Researcher: The target is AIG2-like protein D from Arabidopsis thaliana.

Target sequence: MSGTVTMHSVFVYGSLMADDVVRLLLNRIPQTASATLPDFHRFSIKGRVYPAIIPAKSDKVSGKVLFGITDDELNVLDEFEDVEYERENVQVLLTDSSDEKLQTKTYVWAKKDDPDLYGTWDFEEWKQLHMEGFLKMTKEFAEELNLPKSEI

Starting binder: GPTAEEIIESKKLRVKIRRQIAKLYRLLERVKDVPEELQKNREEFIKEVEELDEIAKRVDEFDLEELKELMRDLRRVAVQIFQTFIEYLD

Predicted starting complex, target first:
Amino acid sequence: MSGTVTMHSVFVYGSLMADDVVRLLLNRIPQTASATLPDFHRFSIKGRVYPAIIPAKSDKVSGKVLFGITDDELNVLDEFEDVEYERENVQVLLTDSSDEKLQTKTYVWAKKDDPDLYGTWDFEEWKQLHMEGFLKMTKEFAEELNLPKSEI
Amino acid sequence: GPTAEEIIESKKLRVKIRRQIAKLYRLLERVKDVPEELQKNREEFIKEVEELDEIAKRVDEFDLEELKELMRDLRRVAVQIFQTFIEYLD
């Protein structure tokens, strides 16, 4: 049978764990599952409120997988992450499914030896202190995606 | 030499860089009336955008990685402006 639609999964570990951010970008909330990404560390970034991940042996990152992401939706996420991140294929463990292995996509920080990376980023702290401001920024990004090319 | 894919990506990125610079100037105009205690921050961002704009005059000389690095700097400045002036960006 021809016509198979490719659906992606994406492991998210920062602002995209917040449903309100995803809703602004995709106009829906995908099905999700809790997951960990082994052998990565989730850093804070000087001057930014969102995180970066870089490979780090024996460490891990908690997050979730967004399922059923269409090609168009993946393009939106690529534009949102832009050149600061590179989309990579990784293996995560689905923590609510007895650590079942899943091959998925994620966004890894592009500048591997970035001196701005420090510490460990915390999602609950981000939600408390930064989510409201981040949603304003995300809303402006989402509105720019809808602008006609001729007006740019 | 660069691949066909890299040439296409570089052309797109040169356009995005010019658009991002214009967007940064517009963002800084939106915050021209911030309180005096924030005016020094605004002036520092203007200087940084002007420096990146000067570098951007040479984008035709840059390879793909240099273009990405310039765009990453422009994105960083955009985020920092937004975060600094969030209460004044309606």

All structures and effects on binding here are computed, and none has been tested by experiment.

Take the binder edits Tyr25 to Phe, Arg72 to Met and Ala78 to Arg. Of the three, only Arg72 steadily touches the target, at Val83 and Glu84. Do they make the association less stable?

Modeller: No, it is predicted to be slightly more stable, so all three carry forward. Met72 lies against target Glu84 and Trp109 and makes a backbone hydrogen bond to Arg48. Binder Arg78 meets target Met137 and forms salt bridges with Glu140 and Glu144. Either may help, but their effects cannot be separated.

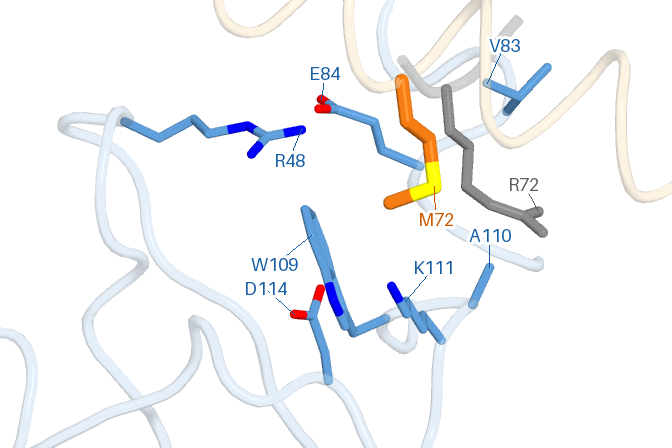
Binder Arg72 to Met near target Arg48, Glu84 and Trp109, with the old side chain gray, the new one orange and target residues blue. Each close-up shows one of several predicted models, with close polar atoms joined by dashes; only those that persist from model to model count as bonds in the text.

Researcher: Binder Met71, in helix 3, rests on target Val83. Say we change Met71 to Ser. Gain, loss or no real change?

Modeller: A predicted loss against the best design so far, so the edit is dropped. Serine only grazes target Val83, and binder Leu13 and Lys68 lose their hold on it too. That combined loss may be the cost.

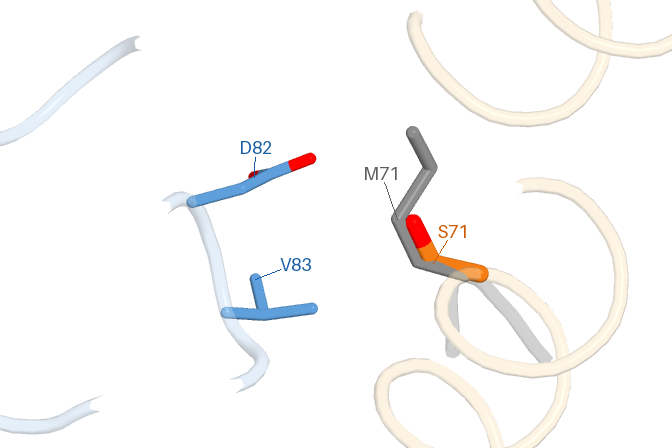
Binder Met71 to Ser beside target Asp82 and Val83.

Researcher: Predict the consequence of Arg78 to Val, replacing the side chain that reaches target Met137, Glu140 and Glu144.

Modeller: Probably no change in engagement, and arginine stays. Valine keeps the Met137 contact without the salt bridges, which suggests they add little.

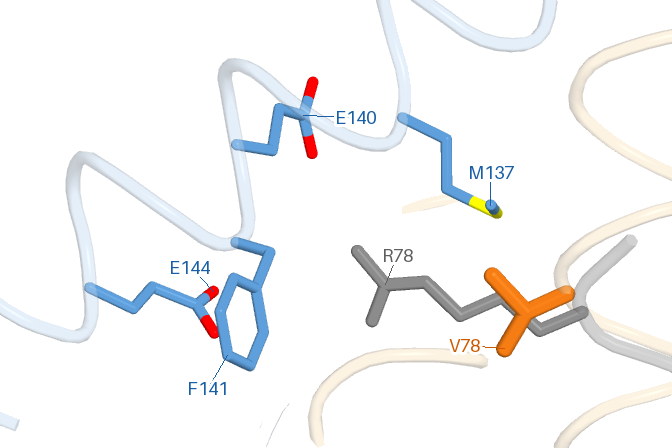
Binder Arg78 to Val near target Met137, Glu140 and Glu144.

Researcher: In binder helix 1, Arg19 is near target Lys149, while Lys23 and Arg30 pair with target Glu144 and Glu140. Do Arg19 to Tyr, Lys23 to His and Arg30 to Gly destabilize the association?

Modeller: No, modelled stability is about the same, and they are not kept. Tyr19 brushes target Glu144 and Leu147, His23 hydrogen-bonds to target Glu140, and Gly30 has no lasting contact. The salt bridges seem replaceable.

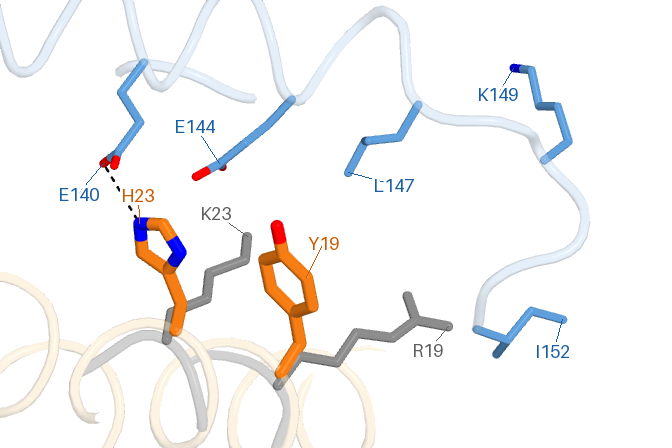
Binder Lys23 to His and Arg19 to Tyr near target Glu140, Glu144, Leu147 and Lys149.

Researcher: Say we make Leu13 to Tyr, Arg30 to Tyr and Phe82 to Leu. Leu13 touches target Val83, Arg30 pairs with target Glu140, and Phe82 covers target Lys136, Met137 and Glu140. Gain, loss or neither?

Modeller: A predicted loss, so the edits are dropped. The binder shifts, with Tyr13 still on target Val83 and Tyr30 lacking a steady partner. Leu82 trades target Lys136 for Phe141. Losing the broad aromatic ring may be responsible, though that edit is not isolated.

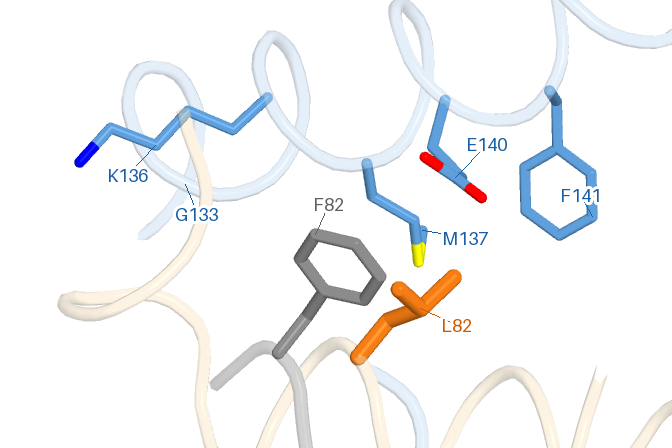
Binder Phe82 to Leu near target Lys136, Met137, Glu140 and Phe141.

Researcher: Binder Val79 sits against target Tyr50 and Met137. What should Val79 to Ser do to engagement?

Modeller: Probably strengthen it, making this the best design so far. Serine itself only skims target Val49, Tyr50 and Met137. However, binder Gln80 and Gln83 gain hydrogen bonds to the target backbone at Gly47 and His130, while binder Arg78 loses its salt bridges. A smaller side chain may let its neighbours settle into better positions.

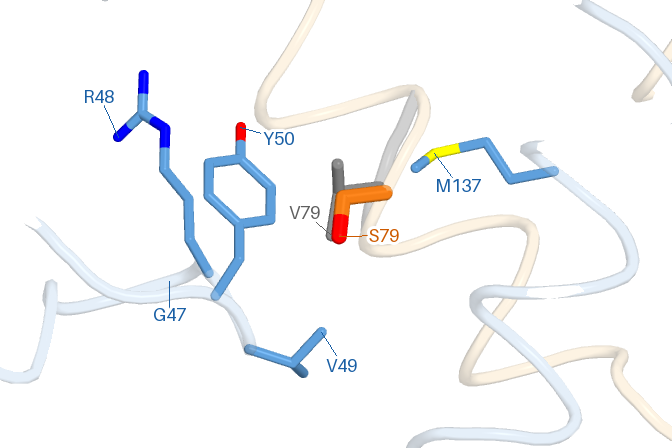
Binder Val79 to Ser near target Gly47, Val49, Tyr50 and Met137.

Researcher: Binder Lys16 pairs with target Glu79 and Asp82, Phe82 lies over target Met137 and its neighbours, and Leu89 makes a backbone hydrogen bond to target Lys136. Do Lys16 to Asp, Phe82 to Asn and Leu89 to Gln make the association less stable?

Modeller: Yes, far less stable in the prediction, and they are discarded. The binder cannot be placed reliably, so its new contacts are unknown. Putting an acid beside target acids and removing the aromatic ring are both plausible causes.

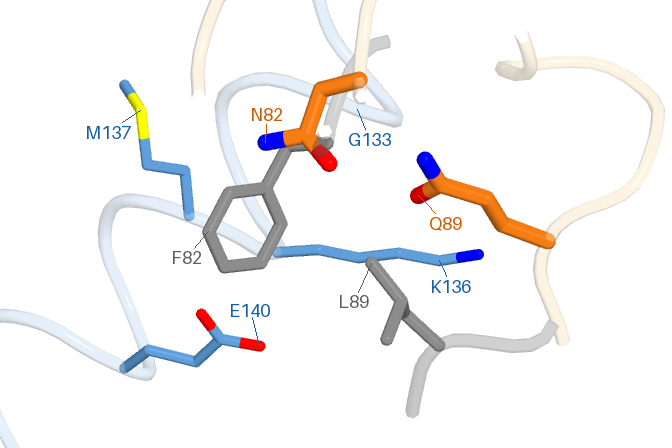
Binder Phe82 to Asn and Leu89 to Gln with target Lys136, Met137 and Glu140.

Researcher: Suppose we make Arg19 to Thr, Lys23 to Asn and Phe82 to Gln. The old residues touch target Lys149, Glu144 and the Met137 patch, respectively. Gain, loss or no real change?

Modeller: A large predicted loss, so none is kept. The binder moves, Thr19 and Asn23 have no steady partners, and Gln82 retains only target Met137. Since binder positions 19 and 23 tolerate other edits, losing the phenylalanine is the likeliest cause.

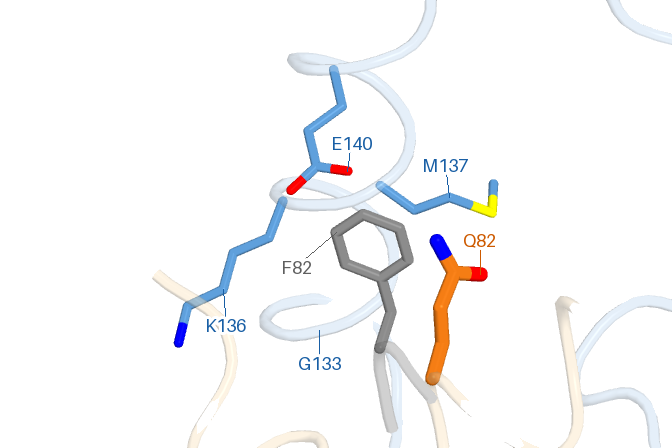
Binder Phe82 to Gln near target Lys136, Met137 and Glu140.

Researcher: Predict the effect of Glu50 to Lys, Met71 to Ser and Ile86 to Val. Glu50, in binder helix 2, has no steady target contact. Met71 meets target Val83, and Ile86, in a loop, meets target Glu132, Gly133 and Lys136.

Modeller: Probably stronger engagement, and all three enter the best design so far. Lys50 has no steady target partner, Ser71 grazes target Val83, and Val86 keeps isoleucine's contacts. Unlike with Met71 to Ser alone, binder Lys68 stays on target Val83, which may soften the cost. The contacts do not explain the gain.

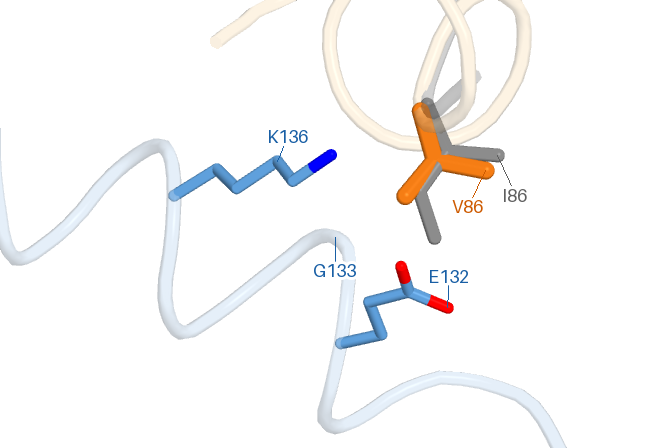
Binder Ile86 to Val near target Glu132, Gly133 and Lys136.

Researcher: Do Ser71 to Phe, Arg75 to His and Asp90 to Gln destabilize the association? Ser71 skims target Val83, and Asp90 pairs with target Lys136. Arg75 forms salt bridges with target Asp82 and Glu84 and hydrogen-bonds to the target's Phe80 backbone.

Modeller: No, computed stability is about the same, and they are not adopted. Phe71 covers target Asp82 and Val83, His75 hydrogen-bonds to target Asp82, and Gln90 brushes target Lys139. Added packing may offset the lost salt bridges.

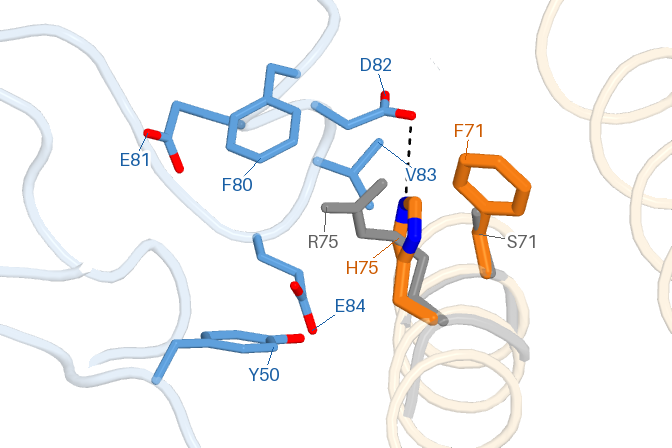
Binder Arg75 to His and Ser71 to Phe near target Phe80, Asp82, Val83 and Glu84.

Researcher: Say we introduce Lys23 to Asn, Glu69 to Asp and Val86 to Tyr. Lys23 pairs with target Glu144, Glu69 just reaches target Lys111, and Val86 rests on target Glu132, Gly133 and Lys136. Gain, loss or neither?

Modeller: No real change is predicted, so they are left out. Asn23 loses its salt bridge while Asp69 gains one with target Lys111, perhaps an even trade. Tyr86 covers the same patch without valine's backbone hydrogen bond to target Lys136.

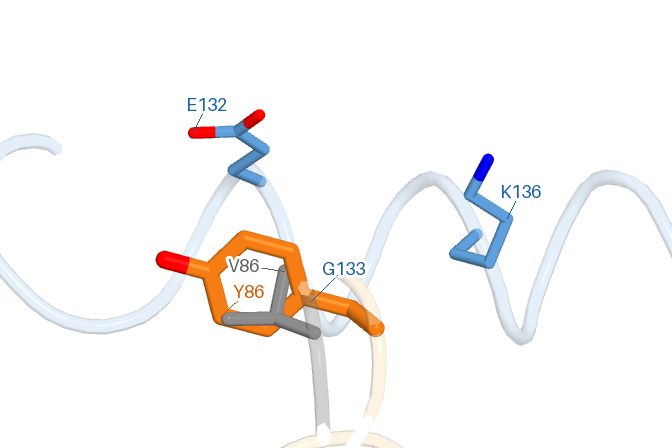
Binder Val86 to Tyr near target Glu132, Gly133 and Lys136.

Researcher: Binder Gln83 touches target Val49 and hydrogen-bonds to both the backbone and side chain of target His130. Predict the consequence of Gln83 to Ser.

Modeller: Probably much weaker engagement, so glutamine stays. Serine hardly reaches either residue. Binder Gln80 also loses its hydrogen bond to target Gly47, and binder Val86 its packing against target Lys136. Serine seems too short to anchor this region.

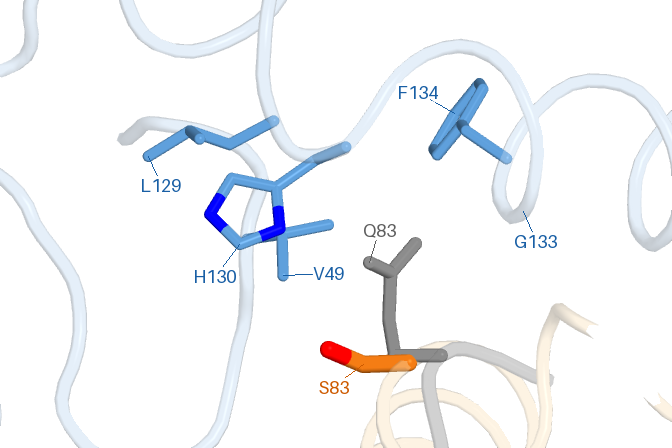
Binder Gln83 to Ser near target Val49 and His130.

Researcher: Do Ala4 to Glu, Arg78 to Glu and Val86 to Pro make the association less stable? Ala4 has no steady target contact, Arg78 lies on target Met137, and Val86 on target Glu132, Gly133 and Lys136.

Modeller: No, predicted stability is about the same, and the best design so far stands. Glu4 finds no target partner, and Pro86 keeps target Glu132 and the backbone bond to Lys136. Binder Glu78 still touches target Met137, suggesting that charge matters little there.

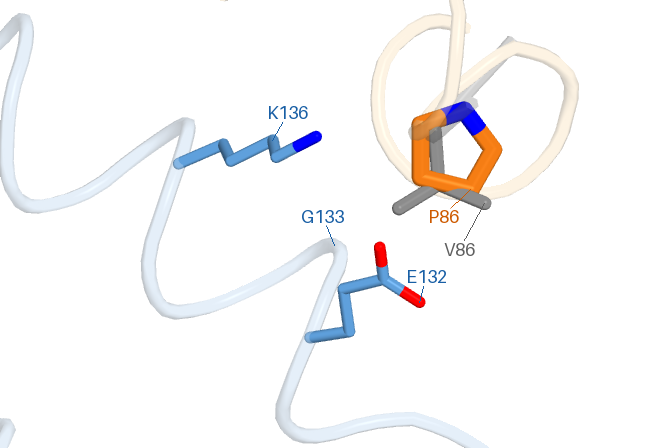
Binder Val86 to Pro near target Glu132, Gly133 and Lys136.

Researcher: Suppose we make Arg19 to Gln, Arg30 to Glu and Arg75 to Lys. Arg19 now lacks a steady partner, Arg30 pairs with target Glu140, and Arg75 holds target Phe80, Asp82 and Glu84. Gain, loss or no real change?

Modeller: No real change is expected, and they are not kept. Gln19 reaches target Ile152, Glu30 loses the salt bridge, and Lys75 keeps target Phe80 and Glu84 but not Asp82. Lysine appears to do much of arginine's job.

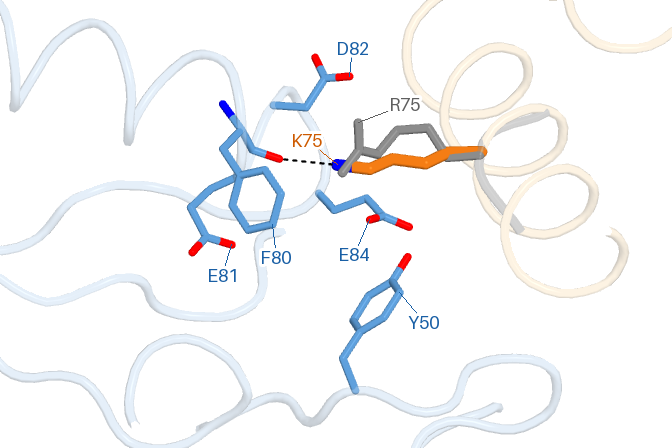
Binder Arg75 to Lys near target Phe80, Asp82 and Glu84.

Researcher: Which design is best overall?

Modeller: The one carrying Tyr25 to Phe, Glu50 to Lys, Met71 to Ser, Arg72 to Met, Ala78 to Arg, Val79 to Ser and Ile86 to Val. It is predicted to bind far better than the starting binder, with a confidently modelled interface.

Its sequence: GPTAEEIIESKKLRVKIRRQIAKLFRLLERVKDVPEELQKNREEFIKEVKELDEIAKRVDEFDLEELKELSMDLRRVRSQIFQTFVEYLD

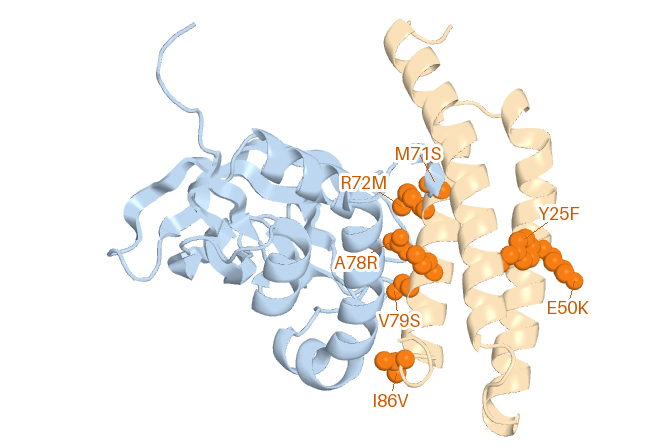
The final complex, with the target pale blue, the binder pale orange and side chains that differ from the start as orange spheres.

Researcher: What does this target want from a binder?

Modeller: The predictions favor an interface built on binder helix 3. Position 83 wants a long polar side chain, glutamine, that reaches target His130. Position 82 appears to want phenylalanine across target Lys136, Met137 and Glu140, as every design replacing it fares worse, although each has other edits. A small serine is preferred to valine at 79.

Binder Met72 against target Trp109 and a hydrogen-bond donor at 75 facing target Asp82 and Glu84 also fit, though neither is tested alone. Binder positions 19, 23, 30, 78 and 86 accept varied side chains, and serine at 71 depends on context.

The predictions argue against shortening binder Gln83, giving up the ring at 82 and, less certainly, placing an acid at 16 beside target Glu79 and Asp82.